# Nanobody mutations against a clostridial DUF4911 domain-containing protein

Target, a DUF4911 domain-containing protein from Clostridia: MPDPFCIPVQVSPNHIDVFNKILEAYDNLALVTAVDPGQGRLVVRVTPDTRKDTLKLLQHMPFPVEIME

Starting nanobody, numbered sequentially along the chain: QVQLVESGGGVVQTGDSLMLSCTVSGHTFGIALMGWFRQTPRKQREFVAAIDTRDDSTIYGNSVKGRFTVSRDNAKNMVYLRMNSLKPEDTAVYFCAVFRIFRDSGGELQPSPYWGQGTQVTVSS

Structure prediction before any mutation:
Amino acid sequence: MPDPFCIPVQVSPNHIDVFNKILEAYDNLALVTAVDPGQGRLVVRVTPDTRKDTLKLLQHMPFPVEIME
Amino acid sequence: QVQLVESGGGVVQTGDSLMLSCTVSGHTFGIALMGWFRQTPRKQREFVAAIDTRDDSTIYGNSVKGRFTVSRDNAKNMVYLRMNSLKPEDTAVYFCAVFRIFRDSGGELQPSPYWGQGTQVTVSS
Repeated sequence: MPDPFCIPVQVSPNHIDVFNKILEAYDNLALVTAVDPGQGRLVVRVTPDTRKDTLKLLQHMPFPVEIME
Repeated sequence: QVQLVESGGGVVQTGDSLMLSCTVSGHTFGIALMGWFRQTPRKQREFVAAIDTRDDSTIYGNSVKGRFTVSRDNAKNMVYLRMNSLKPEDTAVYFCAVFRIFRDSGGELQPSPYWGQGTQVTVSS
């Protein structure tokens, strides 16, 4: 079953470090874990209270971020 | 409101060095990251370098690591990009960006990043 509070994303591998720094700057918004860093596959874990803000942030990233199904 | 103004772009030769500057003004509280991105007509925007305002740690894109240095002047709200050993592949419009963490009076998280207008860097072979 898909978990609505786990947001799988794809980014270029060379954007992983800056992606993490951006999310980290927003205290208590989300937790980022790498699923396959060589392929740029990450999971962004949120809460019901932070999901909306986190999606907004992902949509405004300064490089392509693909939200996976 | 945050305003960003880049300067220092130009036309240089392969192997040259160049320094870009960005002045950040207006409502500058809450800036967590300051950095540089670049754009060519055929490619998506590419991350170049960033500096964390809490601990001055730096991050570089793989294509510029070892050649470019990002730094800042906290007192002047300025961020710099020193570019050494320039290559034709570095030709791009360079944008300054800041990530500002701000919620308005209604609690709504305001979008980031804030962008400058960009400065052209052209590296001739």

All structures and binding outcomes here are predictions from modeled complexes, not measurements.

## Trial 1: leucine in place of Ile101, tyrosine in place of Arg103 and Leu109

In the binder's CDR3, Ile101 rests against target Ala25 and Tyr26, and Arg103 forms a salt bridge with target Asp53. Leu109 touches target Tyr26 and Asp53, with a backbone hydrogen bond to Lys56.

Binding-wise, the variant is predicted to be impaired relative to the baseline, the best design so far. Leu101 keeps both contacts, but neither tyrosine engages firmly, and the lost polar bonds may explain the decline.

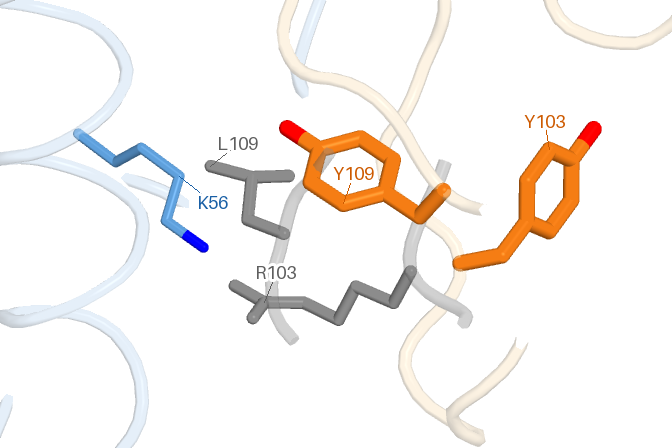
Tyrosines in place of Leu109 and Arg103 near target Lys56, with the old binder laid onto the new pose (old side chains gray, new orange, target blue). Throughout, dashed lines are the polar contacts of just the one model drawn; the text counts only contacts that most of the models share.

## Trial 2: isoleucine in place of Asp52, arginine in place of Leu109, proline in place of Ser112

Asp52 in CDR2 pairs with target Lys21. In CDR3, Leu109 binds as before and Ser112 grazes target Tyr26 and His60.

Applied to the baseline, these mutations disfavor predicted binding. Ile52 touches the lysine but cannot balance its charge, Arg109 finds no lasting partner, and Pro112 stays peripheral. Either of the first two losses could contribute.

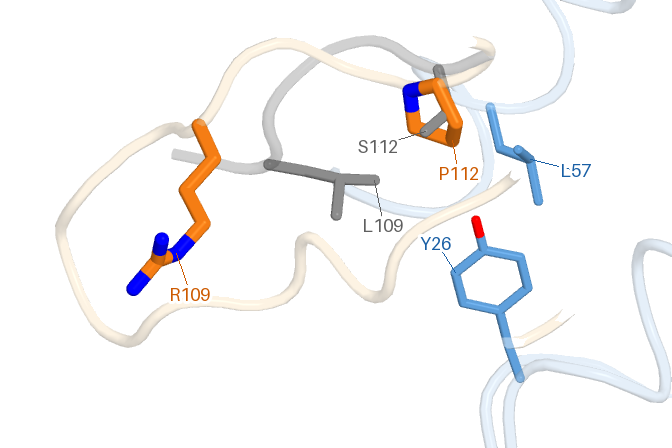
Arginine in place of Leu109 and proline in place of Ser112 near target Tyr26 and Leu57, with the old binder laid onto the new pose.

## Trial 3: tyrosine in place of Leu33, histidine in place of Leu109 and Pro111

Leu33 in CDR1 lies against the target's helical Lys21 and Ile22. Beyond Leu109, Pro111 meets target His60.

The computed verdict is strongly destabilizing for binding. No reliable pose emerges, so any clash from the three added rings is conjecture.

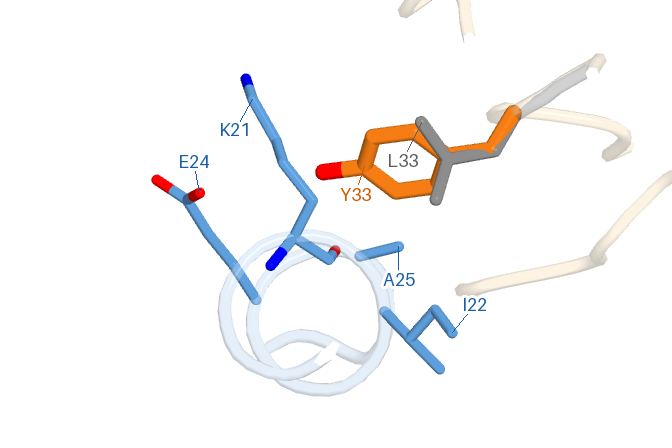
Tyrosine in place of Leu33, laid onto the earlier pose beside target Lys21, Ile22, Glu24 and Ala25.

## Trial 4: glutamate in place of Asp52, leucine in place of Arg103, phenylalanine in place of Leu109

Asp52 and Arg103 form salt bridges with target Lys21 and Asp53, while Leu109 touches target Tyr26 and Asp53.

The mutations are expected to weaken the complex. Glu52 preserves its bridge and Phe109 extends its packing to target Lys56 and Leu57, but Leu103 only brushes target Tyr26. The extra packing may not repay the missing charge pair.

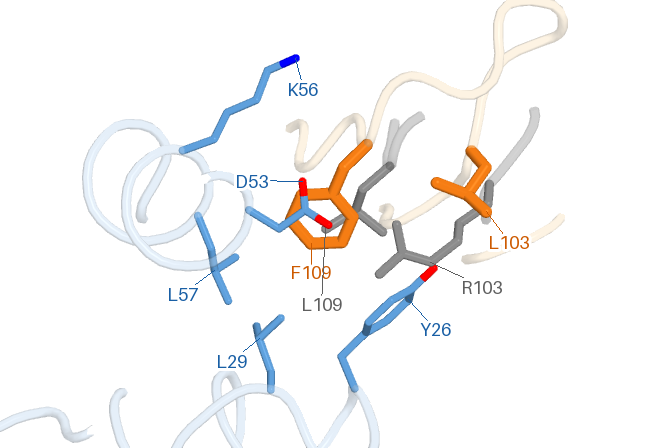
Phenylalanine in place of Leu109 and leucine in place of Arg103, with target Tyr26, Leu29, Asp53, Lys56 and Leu57.

## Trial 5: methionine in place of Leu33, threonine in place of Asp55, glycine in place of Arg103

Leu33 covers target Lys21 and Ile22, Asp55 in CDR2 skims that lysine, and Arg103 pairs with target Asp53.

Predicted binding is severely impaired. The pose is too uncertain to interpret, although this is the second large decline involving Leu33.

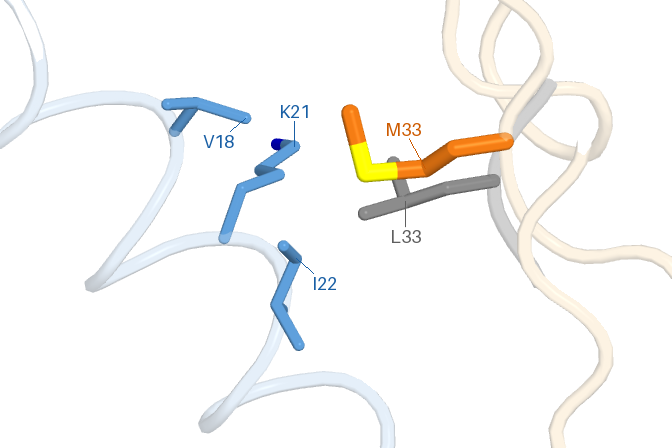
Methionine in place of Leu33, with target Val18, Lys21 and Ile22.

## Trial 6: tryptophan in place of Leu33, leucine in place of Ile101, tyrosine in place of Pro111

The outgoing residues touch target Lys21 and Ile22, Ala25 and Tyr26, and His60, respectively.

Applied to the baseline, the set strongly disfavors modeled binding. Trp33 trades target Lys21 for Pro62, Leu101 loses target Ala25, and Tyr111 spreads over target Lys56, Leu57 and His60. The bulky rings may spoil the fit despite their reach.

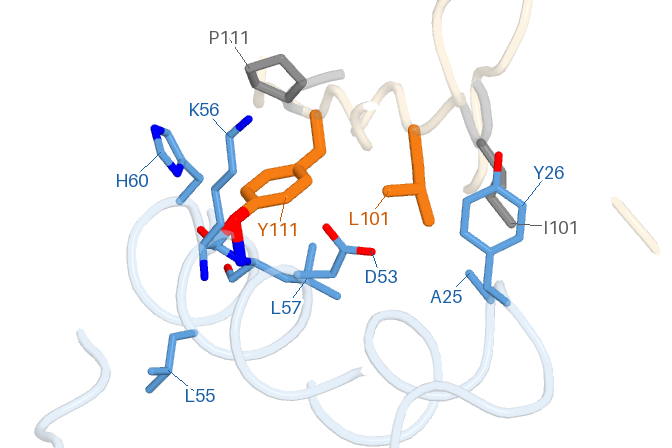
Tyrosine in place of Pro111 and leucine in place of Ile101, with target Ala25, Tyr26, Asp53, Lys56, Leu57 and His60.

## Trial 7: arginine in place of Ile101, glycine in place of Leu109, glutamate in place of Pro111

These nonpolar CDR3 residues together touch target Ala25, Tyr26, Asp53 and His60.

The predicted verdict is destabilizing for binding. Arg101 makes only glancing contact and Gly109 none that lasts. Glu111 gains a salt bridge to target Lys56 as binder Glu108 loses its own, so packing seems to be surrendered for little return.

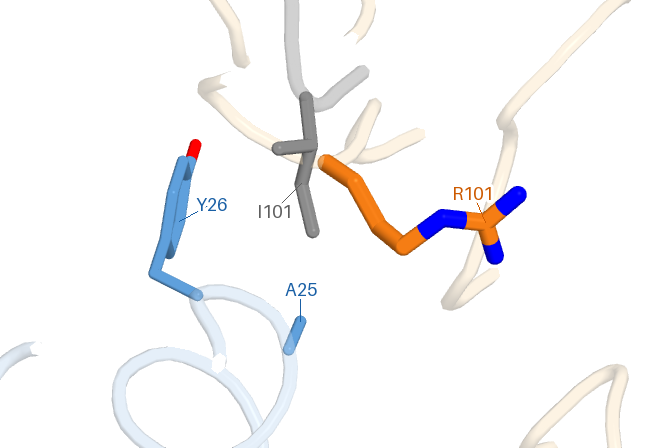
Arginine in place of Ile101, with target Ala25 and Tyr26.

## Trial 8: lysine in place of Ala32, tyrosine in place of Leu109, tryptophan in place of Pro113

Ala32 in CDR1 hardly reaches target Ala25. In CDR3, Leu109 touches target Tyr26 and Asp53, and Pro113 meets target Pro62.

The mutations are expected to strengthen the complex, and all three enter the baseline. Lys32 settles against target Ala25, while Tyr109 retains target Tyr26 and the backbone bond to Lys56. Trp113 spans target Ile22 and Pro62 and hydrogen-bonds to the His60 backbone. Binder Phe99 and Pro111 also reach target Leu57. Broader packing plausibly outweighs the loss of binder Arg103's salt bridge, though no mutation is tested alone.

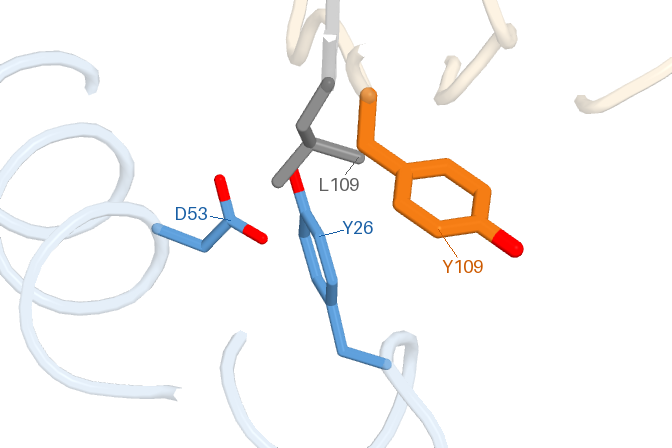
Tyrosine in place of Leu109, with target Tyr26 and Asp53.

## Trial 9: tryptophan in place of Ile59, tyrosine in place of Gln110, leucine in place of Trp113

Ile59 in CDR2 lies along the target helix at Asp17, Val18 and Lys21. Gln110 grazes target Tyr26 and Lys56, and Trp113 spans target Ile22 and Pro62.

Binding-wise, the prediction is much poorer, with no dependable pose. Crowding at position 59 and loss of the indole at 113 are both possible causes.

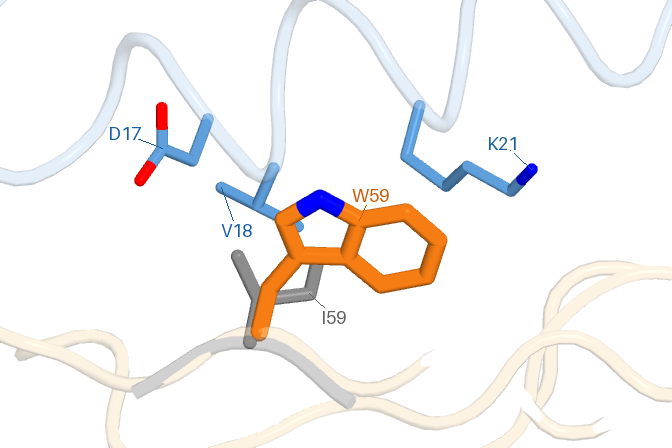
Tryptophan in place of Ile59, with target Asp17, Val18 and Lys21.

## Trial 10: leucine in place of Ile101 and Tyr109, proline in place of Trp113

Ile101 and Tyr109 both touch target Tyr26, while Trp113 bonds to the target's His60 backbone.

Applied to the baseline, the changes disfavor predicted binding. Leu101 keeps Tyr26, Leu109 shifts to target Asp53, and Pro113 retains only target Pro62. Binder Arg103 regains its salt bridge, apparently too little to replace the aromatic pair.

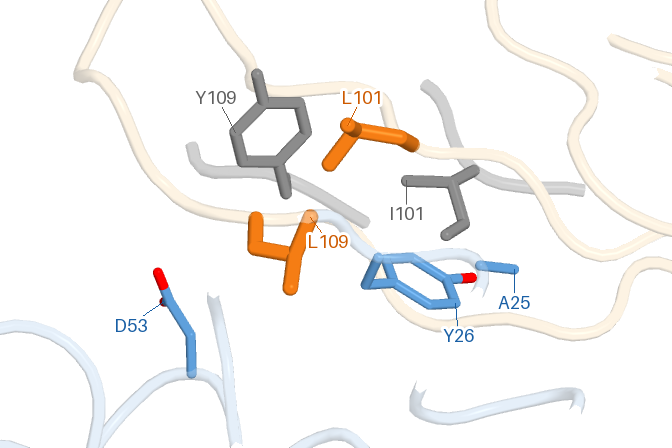
Leucines in place of Tyr109 and Ile101, with target Ala25, Tyr26 and Asp53.

## Trial 11: leucine in place of Lys32, asparagine in place of Ile59, glutamate in place of Pro111

Lys32 touches target Ala25. Ile59 covers target Asp17, Val18 and Lys21, and Pro111 covers Lys56, Leu57 and His60 on another target helix.

The computed verdict is heavily destabilizing for binding. Leu32 keeps its contact, but Asn59 holds only Asp17, and Glu111 turns to hydrogen-bond with target Tyr26. Polar replacements probably cost packing on both helices.

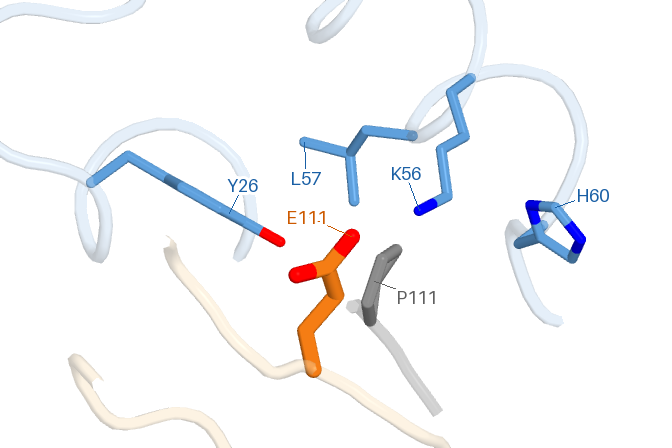
Glutamate in place of Pro111, with target Tyr26, Lys56, Leu57 and His60.

## Trial 12: serine in place of Phe29 and Asp55, leucine in place of Ile101

Phe29 in CDR1 has no lasting target contact, Asp55 skims target Lys21, and Ile101 touches target Ala25 and Tyr26.

The set is expected to strengthen the complex and joins the baseline. Contacts are essentially unchanged and do not explain the gain. Leu101 also appears in three weaker variants, so it cannot simply take the credit.

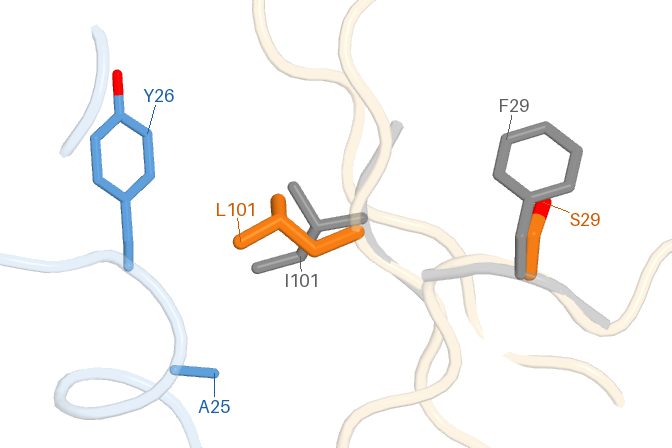
Leucine in place of Ile101 and serine in place of Phe29, with target Ala25 and Tyr26.

## Trial 13: threonine in place of Ser55, tyrosine in place of Arg103, asparagine in place of Gln110

Ser55 and Gln110 graze target Lys21 and Lys56, respectively, and Arg103 now lacks a steady partner.

Binding-wise, the variant is predicted to be impaired. The replacements are just as peripheral, leaving the decline unexplained.

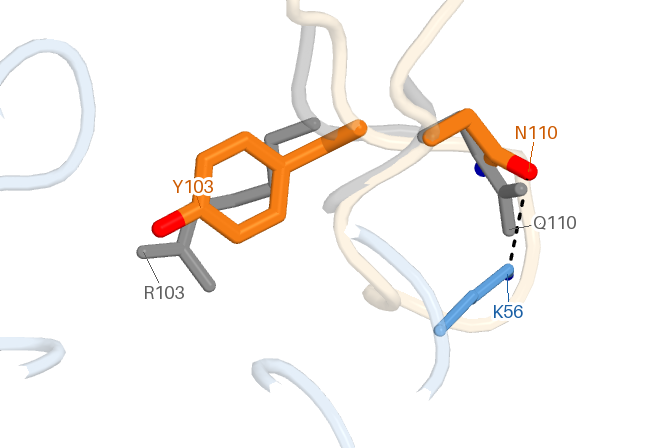
Tyrosine in place of Arg103 and asparagine in place of Gln110, with target Lys56.

## Trial 14: threonine in place of Ser55, glycine in place of Asp56, tyrosine in place of Arg103

Ser55 skims target Lys21, while its CDR2 neighbor Asp56, like Arg103, makes no lasting contact.

Applied to the baseline, this combination disfavors computed binding. Tyr103 only brushes target Asp53, and the contacts offer no clear cause.

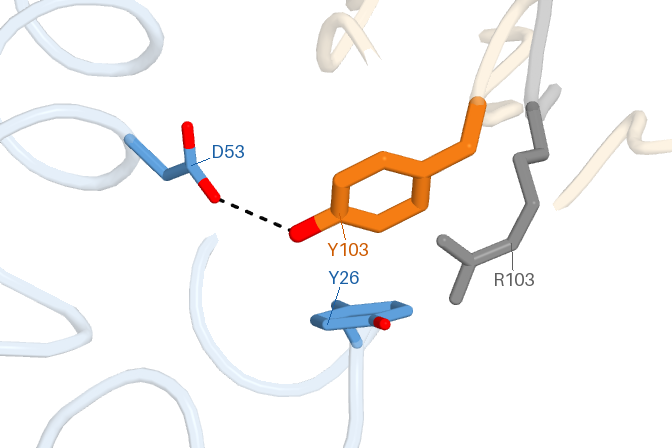
Tyrosine in place of Arg103, with target Tyr26 and Asp53.

## Trial 15: leucine in place of Ile59, serine in place of Phe99, methionine in place of Pro111

Ile59 and Pro111 each lie on a target helix. Phe99 in CDR3 links those helices, touching target Ile22, Ala25 and Leu57.

The predicted verdict is strongly destabilizing for binding. Leu59 keeps its contacts, but Ser99 reaches only target Tyr26, Met111 leaves target Lys56 and His60, and binder Asp52 loses its salt bridge. Removing the ring probably leaves a hydrophobic patch poorly covered.

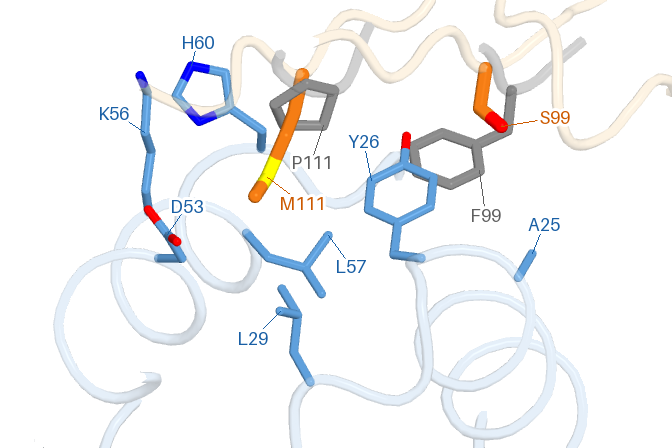
Methionine in place of Pro111 and serine in place of Phe99, with target Ala25, Tyr26, Asp53, Lys56, Leu57 and His60.

## Trial 16: isoleucine in place of Phe99, valine in place of Tyr109, asparagine in place of Pro111

Phe99 covers target Ile22, Ala25 and Leu57, Tyr109 meets target Tyr26, and Pro111 touches target Lys56, Leu57 and His60.

The mutations are expected to weaken the complex greatly. Ile99 touches only target Tyr26, Val109 moves to target Asp53, and Asn111 loses Lys56 and His60. Hydrophobicity alone seems insufficient at position 99, although all three changes may contribute.

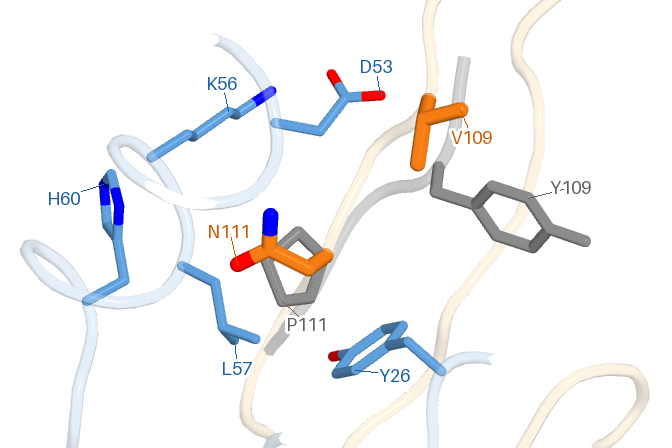
Asparagine in place of Pro111 and valine in place of Tyr109, with target Tyr26, Asp53, Lys56, Leu57 and His60.

## Trial 17: glycine in place of Arg54, valine in place of Ile59, glutamate in place of Leu101

Arg54 in CDR2 pairs with target Asp27. Ile59 covers target Asp17, Val18 and Lys21, and Leu101 touches target Ala25 and Tyr26.

Predicted binding is about the same, and the baseline stands. Val59 preserves its packing, and Glu101 hydrogen-bonds to the Tyr26 backbone. That bond and binder Arg103's restored salt bridge may offset the bridges lost at binder positions 52 and 54.

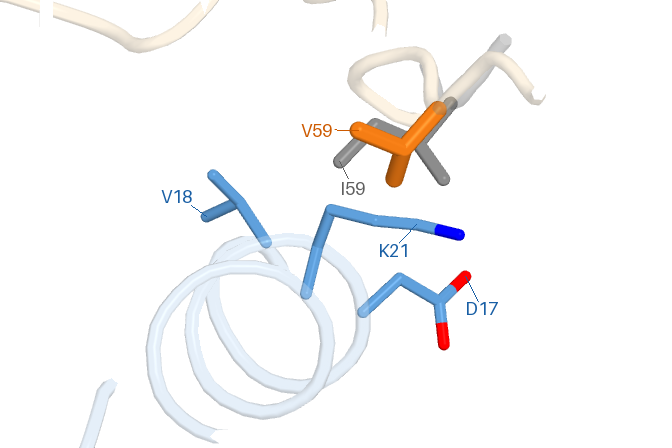
Valine in place of Ile59, with target Asp17, Val18 and Lys21.

## Trial 18: aspartate in place of Gly30, threonine in place of Ser55, tyrosine in place of Arg103

Gly30 in CDR1 and Arg103 have no steady target partners, and Ser55 skims target Lys21.

Applied to the baseline, the mutations favor predicted binding and are kept. Tyr103 now lies against target Asp53 and hydrogen-bonds to it, while binder Lys32 and Asp52 engage target Tyr26. Thr55 and Tyr103 also appear in trials 13 and 14, so the third mutation seems to matter. Asp30 has no steady contact and may act indirectly through loop shape.

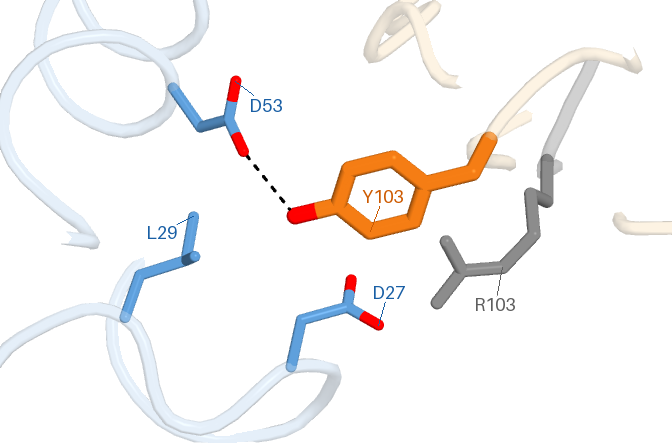
Tyrosine in place of Arg103, with target Asp27, Leu29 and Asp53.

## The resulting design

The best design overall combines trials 8, 12 and 18: QVQLVESGGGVVQTGDSLMLSCTVSGHTSDIKLMGWFRQTPRKQREFVAAIDTRTDSTIYGNSVKGRFTVSRDNAKNMVYLRMNSLKPEDTAVYFCAVFRLFYDSGGEYQPSWYWGQGTQVTVSS

Its modeled interface is confident, and its predicted binding far exceeds that of the starting nanobody.

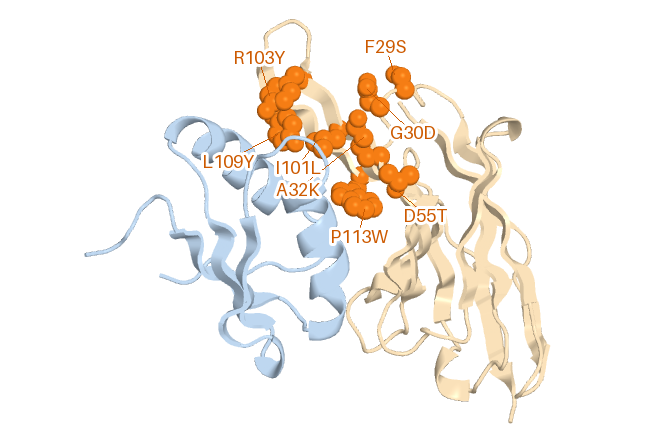
The whole final complex, target pale blue and binder pale orange, with side chains that differ from the start as orange spheres.

## What this target wants

The predictions favor close nonpolar packing on two target helices. On the first, binder Leu33 covers target Lys21 and Ile22, and isoleucine or valine at binder position 59 covers target Val18. Binder Pro111 fits the second helix, and Phe99 links the two. Binder Trp113 joins framework Phe37 and Trp115 around target Pro62.

Around this core, the models favor an acid at binder position 52 for target Lys21, and tyrosines at 103 and 109, which combine packing with hydrogen bonds to target Asp53 and Asp27. Binder position 101, beside target Tyr26, is more tolerant.

The changes to avoid are replacements of binder Leu33, Phe99, Pro111 or Trp113, and bulky or polar side chains at 59. Every such variant is predicted to bind less well, though always with other mutations present.